# Reading an antibody interface with a Pseudomonas PepSY protein

The starting design is an antibody Fv facing a PepSY domain-containing protein from Pseudomonas.

Target sequence: MIEVKDAVKVAKAAANDFLGQEMALNDLMLEEVELDPDNNTWAITLGFNVPNPNKLQRIGAALSGEIFSRKYKTFIIDAQTGEFRSMKIREI

Starting design: VH: EVQLQESGPGLVKPSQSLSLTCTVTGYSITSGHNWNWLRQLPGNKLEWMGYINGDGKTKYNPSLKRRISITRDTSKNQFFLQLNSVTTEDTATYYCARGGGSKLLGYDYWGQGTSVTVSS VL: DIQMTQTTSSLSASLGDRVTISCRASQDIHKLLNWYQQKPDGTVKLLIYYASDLESGVPSRFSGSGSGTDYSLTISNLDQDDIATYFCQQALRRPYTFGGGTKLEIK

Folding the sequences together gives this model.
């Protein structure tokens, strides 16, 4: 069984592999972990910032506080093998 | 350096609402981490109450879920606790704290705590 | 909920001593265990996260160990500044829960 610290590393690698190709993932951080004992999986929730696409709005957002949007993804990691299984768009 | 500071009234009457403010300096509450309220009840009983994360989503302790609300004002870099329908059993020292990030789920910055008494 | 137990509520020791504080979880918490120091004035700081990782700025005479359900905090070369109450906390599952604390006194 893999350690949760290793599951976090796998999730960060998956975030870069599947999301980092098309966007810069700024401030990639662990938000939560959860062990699902029925499926023997780690659910690793990571947060990251993406730049707002409107450059004028980014300047105005610095005055109003909206330069970046914070996004969250949950990565399902096999707790036995450490294999990345899936990425969820958002928890309910 | 990141600093958190609690503020609010120290005395609240039963059946009213408790309202506290955490003021954060040195880090934007929208940039990451989760922003927690905790309390210490008599007998050294520390209790996690809930958090608000960088995009404004909240998670609450189920024991408080019907009474608690955590909100924020991002322009002031503040987040707030509201606990409704308080009783004398809500008498505690209340803390705000930063969690998440590279410390896994450890609370790496705490406010100094504020004492709240619920009494007639 | 996961219950965290610190069976020793108070501990008395001498300057220079080595002390160990125990913490037990009601189920396997996979090293998602943190230690906090609460000074007499009520201020709290993180000492150890992930069972054994030392927080920045914490003296190396603090150490943590354990796995599964059993964890400990060791303080070597006890110093007057170590007068505090020490809490363990699990971070595996909401609601995150704390031990009852161990108060350390210097005789």
């Amino acid at each position: 069984m893999i350690e949760v610290k290793d599951a976090v590393k796998v999730a960060k690698a998956a975030a870069n592999d599947f999301l980092g190709q098309e966007m810069a993932l700024n401030d990639l951080m662990l938000e939560e972990v959860e062990l699902d004992p029925d499926n023997n999986t780690w659910a690793i929730t990571l947060g990251f910032n993406v730049p707002n696409p409107n450059k004028l709005q980014r300047i105005g957002a610095a005055l109003s506080g909206e330069i970046f949007s914070r996004k969250y993804k949950t990565f399902i990691i096999d707790a036995q093998t450490g294999e990345f299984r899936s990425m969820k768009i958002r928890e309910i | 350096e990141v600093q958190l500071q609690e503020s609010g009234p120290g005395l609240v009457k039963p059946s009213q609402s408790l309202s506290l403010t955490c003021t954060v300096t040195g880090y934007s509450i929208t940039s990451g981490h989760n922003w927690n309220w905790l309390r210490q009840l008599p007998g050294n009983k520390l209790e996690w109450m809930g958090y608000i994360n960088g995009d404004g989503k909240t998670k609450y302790n189920p024991s408080l879920k019907r009474r608690i609300s955590i909100t924020r004002d991002t322009s002031k870099n503040q987040f707030f606790l509201q606990l409704n329908s308080v009783t004398t059993e809500d008498t505690a020292t209340y803390y705000c704290a930063r969690g998440g990030g590279s410390k896994l789920l450890g609370y790496d910055y705490w406010g100094q705590g504020t004492s709240v008494t619920v009494s007639s | 909920d996961i219950q965290m137990t610190q069976t020793t509520s108070s501990l008395s020791a001498s300057l220079g001593d080595r002390v160990t504080i125990s913490c037990r979880a009601s189920q396997d918490i996979h090293k998602l265990l943190n230690w906090y120091q609460q000074k007499p004035d009520g201020t709290v700081k993180l000492l150890i996260y992930y069972a054994s990782d030392l927080e920045s700025g914490v003296p190396s005479r603090f150490s943590g160990s354990g796995s599964g359900t059993d964890y400990s905090l060791t303080i070597s070369n006890l110093d007057q500044d170590d007068i505090a109450t020490y809490f363990c906390q699990q971070a595996l599952r909401r609601p995150y829960t704390f031990g009852g604390g161990t108060k350390l006194e210097i005789k």

The heavy chain lies against the target's strand residues M29 to E32, R70 and Y72. The light chain covers the target's V33, L35 and W42, and the helix carrying V4 and K5.

All structures and binding outcomes here are computed predictions, not assay measurements. Numbering is sequential along each chain. Each mutant is built on and compared with the reference, the best design so far.

## Heavy-chain N34→Y and K57→E

Q: N34 in CDR-H1 hydrogen-bonds to the backbone of target E31, and K57 in CDR-H2 rests against the like-charged target R90. Which way does predicted affinity move with N34→Y and K57→E?

A: Downward. Y34 packs against E31 without the hydrogen bond, and E57 only grazes R90. The ring may be too bulky, but the two effects cannot be separated.

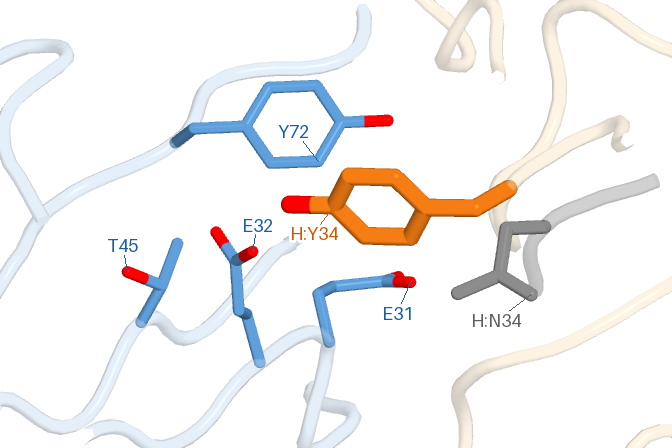
Heavy-chain N34→Y near target E31 and E32, with the old side chain gray, the new one orange and target residues blue. Only one of the repeated predictions is pictured each time, with dashes for its possible hydrogen bonds; the discussion ignores those that don't recur across predictions.

## Heavy-chain G32→W

Q: G32 in CDR-H1 brushes target M29 and R70. Is the design predicted to bind worse after G32→W?

A: Yes, it binds worse. Tryptophan reaches target D27, M29, N49 and R70, but heavy-chain H33 loses M29 and K57 loses R90. A side chain here probably disturbs the loop's fit.

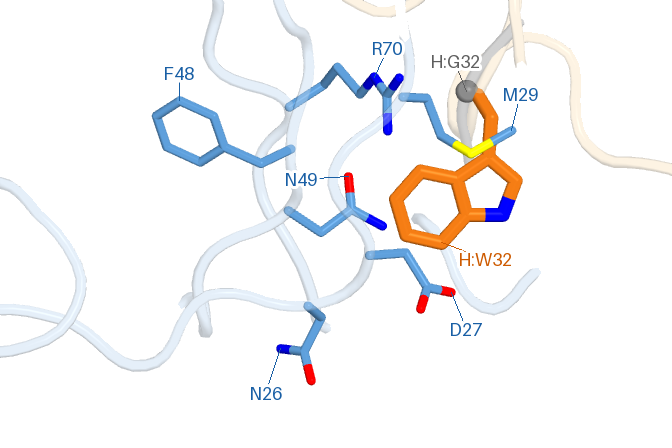
Heavy-chain G32→W near target D27, M29, N49 and R70.

## Light-chain H30→Y and R94→Y

Q: H30 in CDR-L1 sits against target M1, L35 and W42, while R94 in CDR-L3 forms a salt bridge with target E32. Can the H30→Y, R94→Y mutant out-bind the reference in the prediction?

A: No, it ties. Y30 keeps the same partners and Y94 packs against E32. Heavy-chain K59 now pairs with E32, perhaps making up for the lost bridge.

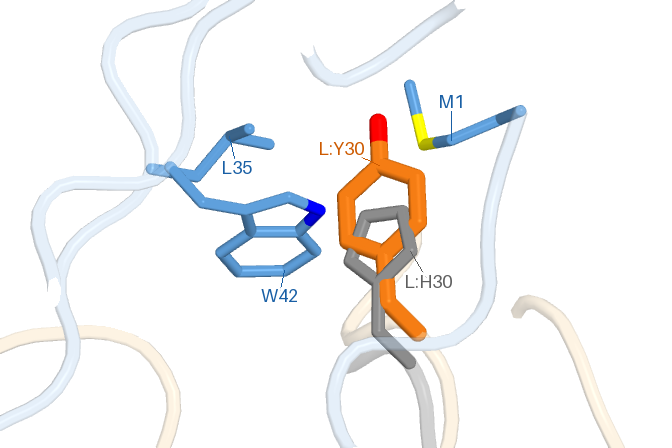
Light-chain H30→Y near target M1, L35 and W42.

## Heavy-chain D55→N

Q: D55 in CDR-H2 touches target Y72 and forms a salt bridge with target R90. True or false: with D55→N, the design is predicted to bind less well than the reference.

A: False; it binds better and becomes the reference. N55 gives up the bridge, packs against R70 and Y72, and hydrogen-bonds to R70's backbone. Unlike a carboxylate, its amide can donate a hydrogen bond, which likely suits this strand.

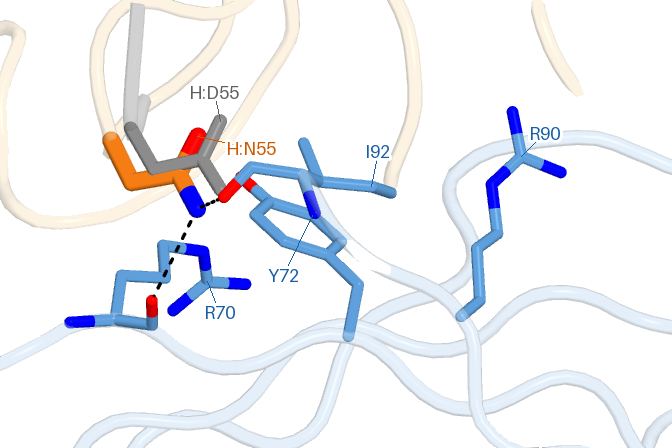
Heavy-chain D55→N near target R70, Y72 and R90.

## Light-chain H30→F

Q: H30 lies on target M1, L35 and W42. Where does predicted affinity go with H30→F?

A: It stays put, so the substitution is not kept. Phenylalanine meets the same residues, suggesting that this greasy patch accepts various rings.

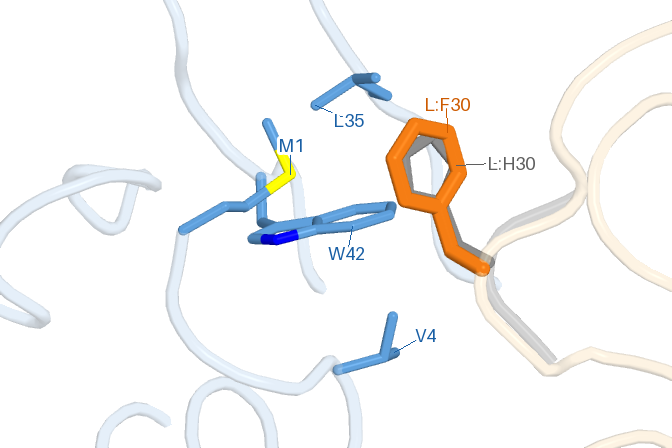
Light-chain H30→F near target M1, L35 and W42.

## Light-chain Y50→F

Q: Y50 in CDR-L2 hydrogen-bonds to target E3 and leans on V4 and K5. Does Y50→F make a worse predicted binder?

A: No, it binds about the same. The ring still covers V4 and K5, so the hydroxyl's bond seems dispensable.

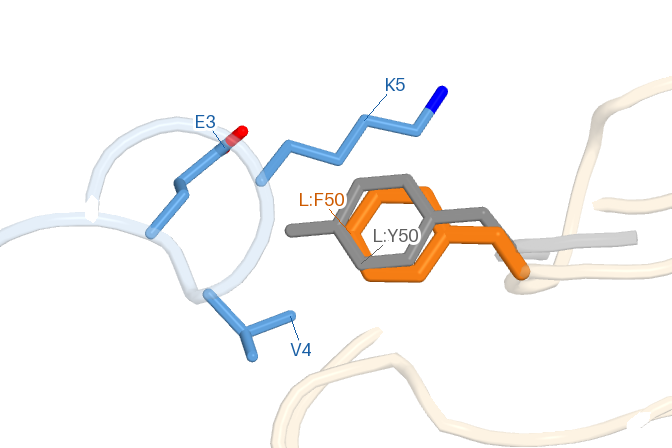
Light-chain Y50→F near target E3, V4 and K5.

## Heavy-chain N34→L

Q: N34 bonds to the backbone of target E31. Is the N34→L mutant expected to out-bind the reference?

A: No, it ties. Leucine packs against E31, although its own position and heavy-chain Y51 and N53 all lose hydrogen bonds there. Packing by a similarly sized side chain may compensate.

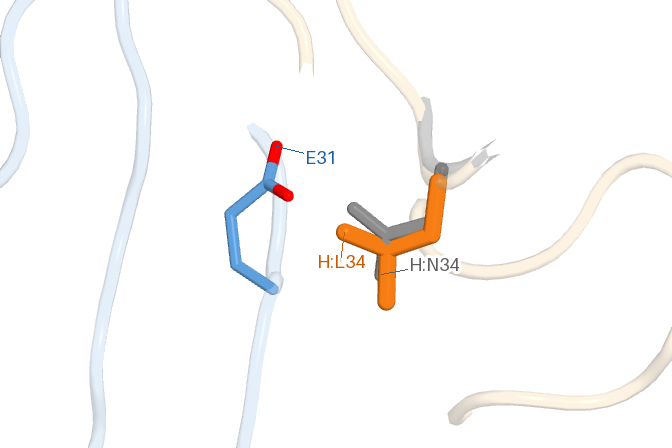
Heavy-chain N34→L near target E31.

## Heavy-chain Y51→R

Q: Y51 in CDR-H2 hydrogen-bonds to target E31 and E32. True or false: Y51→R weakens predicted binding.

A: False; it binds about as well. Arginine forms a salt bridge with E32, while hydrogen bonds to E31 disappear, apparently an even trade.

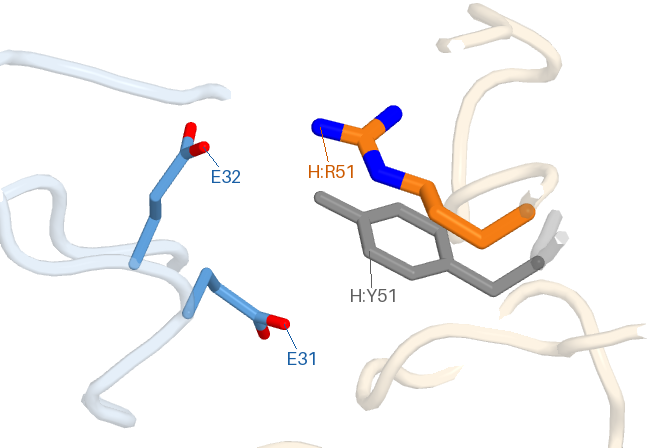
Heavy-chain Y51→R near target E31 and E32.

## Heavy-chain N53→T and G101→D

Q: N53 in CDR-H2 bonds to target E31 and touches Y72. G101 in CDR-H3 pairs backbone to backbone with target L30. Which direction does modelled affinity take with N53→T and G101→D?

A: Downward. T53 loses E31 and scarcely reaches Y72, while D101 keeps the backbone bond. Either the lost contacts or the added side chain could be responsible.

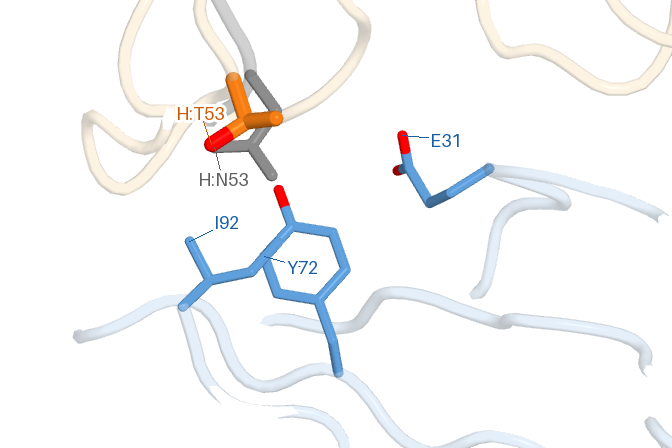
Heavy-chain N53→T near target E31, Y72 and I92.

## Heavy-chain L104→N and light-chain H30→F

Q: L104 in CDR-H3 rests on target L30, and H30 on target M1, L35 and W42. Is predicted binding worse after L104→N and H30→F?

A: No, it is better, and both substitutions enter the reference. F30 keeps its partners and N104 hardly touches L30. However, heavy-chain S102 gains a backbone hydrogen bond to target K12, and L105 gains target E31 and V33. Since H30→F alone ties, L104→N probably helps CDR-H3 settle, alone or in combination with it.

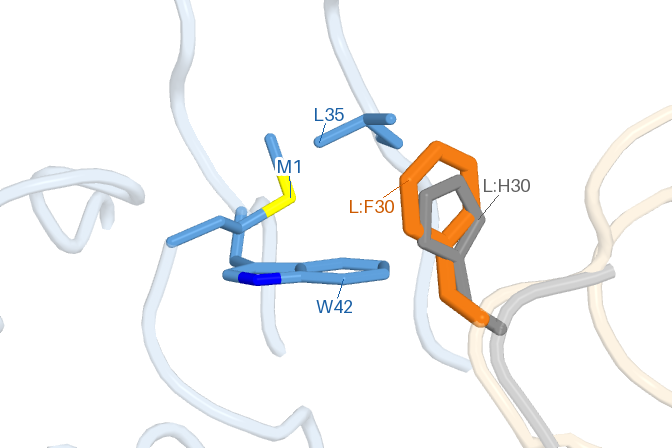
Light-chain H30→F near target M1, L35 and W42.

## Heavy-chain G101→Q

Q: G101 pairs with the backbone of target L30. Can G101→Q beat the reference in predicted binding?

A: No, it falls far short. The backbone bond survives, but heavy-chain S31 loses its bond to target N49 and Y51 loses E31. As with aspartate, a side chain may crowd this close approach.

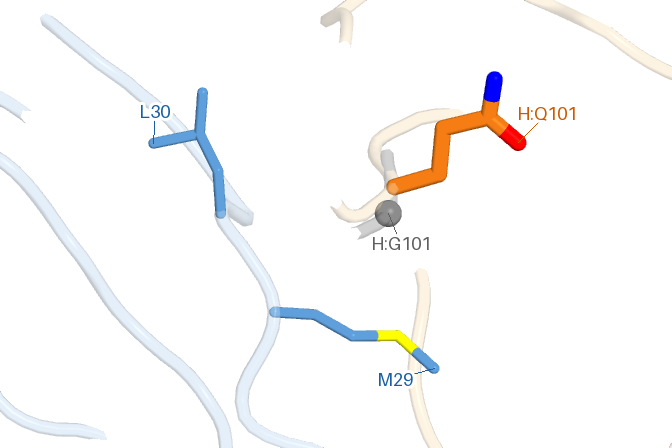
Heavy-chain G101→Q near target M29 and L30.

## Heavy-chain Y27→L and G100→S

Q: Y27 in CDR-H1 skims target M29, and G100 in CDR-H3 skims target L30. True or false: with Y27→L and G100→S, predicted binding no longer matches the reference.

A: True, it binds far less well. Neither new residue holds a steady target contact, and heavy-chain S31 and Y51 again lose N49 and E31. One or both original residues may support loop shape.

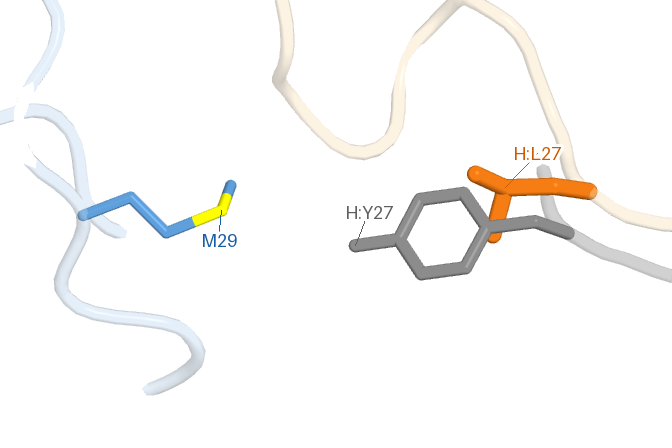
Heavy-chain Y27→L near target M29.

## Heavy-chain L105→Y

Q: L105 in CDR-H3 nestles against target L30, E31 and V33. How does computed affinity move with L105→Y?

A: Downward. Tyrosine keeps L30 and V33 but loses E31, and heavy-chain Y51 and N53 lose their bonds to E31. The larger ring probably shifts the fit along this strand.

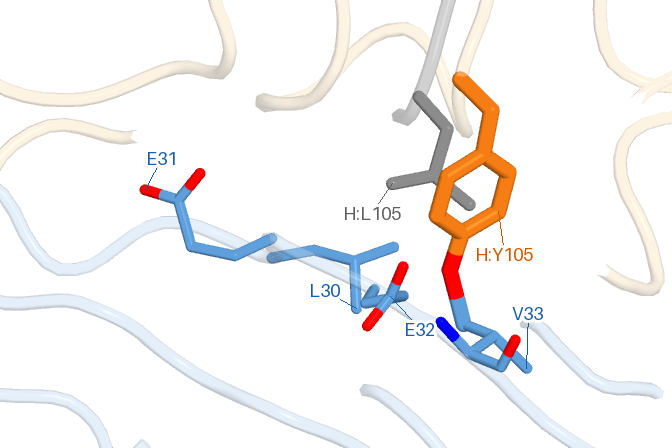
Heavy-chain L105→Y near target L30, E31 and V33.

## Light-chain D53→W and L92→V

Q: D53 in CDR-L2 forms a salt bridge with target K5, and L92 in CDR-L3 touches target W42. Do D53→W and L92→V make a worse predicted binder?

A: Yes, far worse. W53 finds no lasting partner, while V92 keeps W42 and adds a backbone bond to target L35. Heavy-chain contacts with N49 and E31 also change. The lost salt bridge is a plausible cause, though it is not isolated.

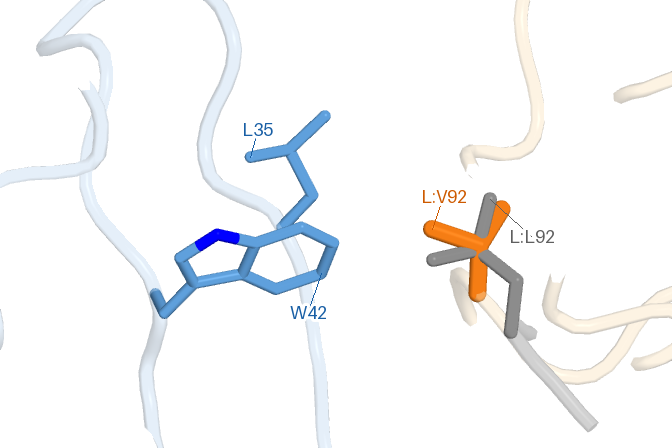
Light-chain L92→V near target L35 and W42.

## Heavy-chain G32→T

Q: G32 lightly touches target M29 and R70. Can the G32→T mutant out-bind the reference in the model?

A: No, it falls far short. Threonine packs against target D27, M29 and R70, but heavy-chain S31 and N34 lose hydrogen bonds to N49 and E31. With tryptophan also unfavorable, the loop may need glycine's backbone freedom.

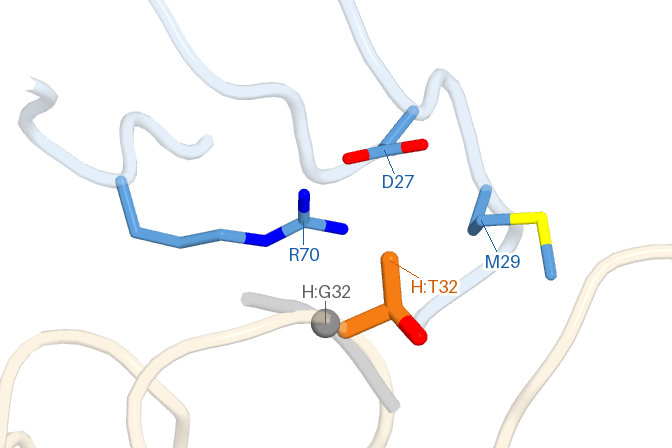
Heavy-chain G32→T near target D27, M29 and R70.

## Light-chain L32→V

Q: L32 in CDR-L1 contacts target V4, V33 and W42. True or false: L32→V leaves predicted binding below the reference.

A: False; it binds better and becomes the reference. Valine keeps all three partners, light-chain L92 gains target E34, and heavy-chain L105 loses E31. The shorter side chain may let the light chain sit more snugly.

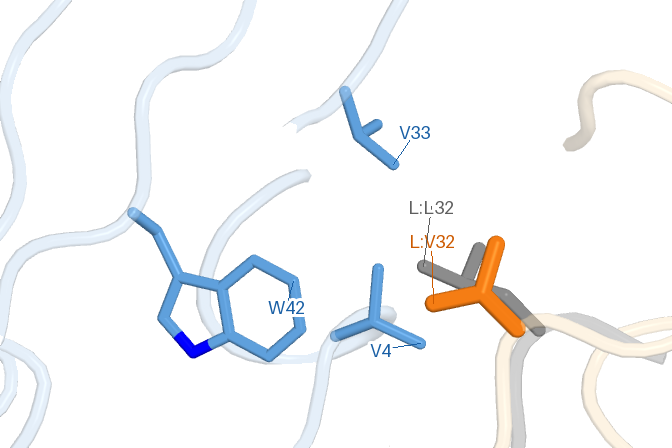
Light-chain L32→V near target V4, V33 and W42.

## What this target wants from a binder

The best design carries heavy-chain D55→N and L104→N with light-chain H30→F and L32→V. It is predicted to bind far better than the start, with a confidently modelled interface.

Final design: VH: EVQLQESGPGLVKPSQSLSLTCTVTGYSITSGHNWNWLRQLPGNKLEWMGYINGNGKTKYNPSLKRRISITRDTSKNQFFLQLNSVTTEDTATYYCARGGGSKNLGYDYWGQGTSVTVSS VL: DIQMTQTTSSLSASLGDRVTISCRASQDIFKVLNWYQQKPDGTVKLLIYYASDLESGVPSRFSGSGSGTDYSLTISNLDQDDIATYFCQQALRRPYTFGGGTKLEIK

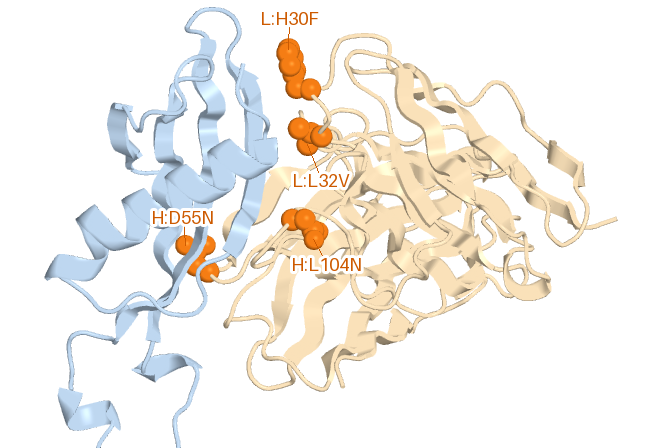
The final complex, with the target pale blue, the binder pale orange and changed side chains as orange spheres.

Along the target's strands, the predictions favor close hydrogen bonding. Heavy-chain G101 pairs with L30, while N34, Y51 and N53 surround E31, and a neutral N55 meets R70's backbone. Leucine suits heavy-chain 105, beside target L30 and V33, and position 104 appears to prefer polar asparagine.

On the hydrophobic patch of target M1, V4, L35 and W42, they favor compact valine at light-chain 32 and accept several rings at 30. Light-chain D53, R93 and R94 pair with target K5, E34 and E32, although R94 appears replaceable.

The predictions argue against replacing heavy-chain G32 or G101, or putting tyrosine at 105. Heavy-chain Y27 and G100 and light-chain D53 and L92 merit caution, though each is changed only as part of a pair. Extra contacts at one position are no gain if the neighboring loops lose their fit.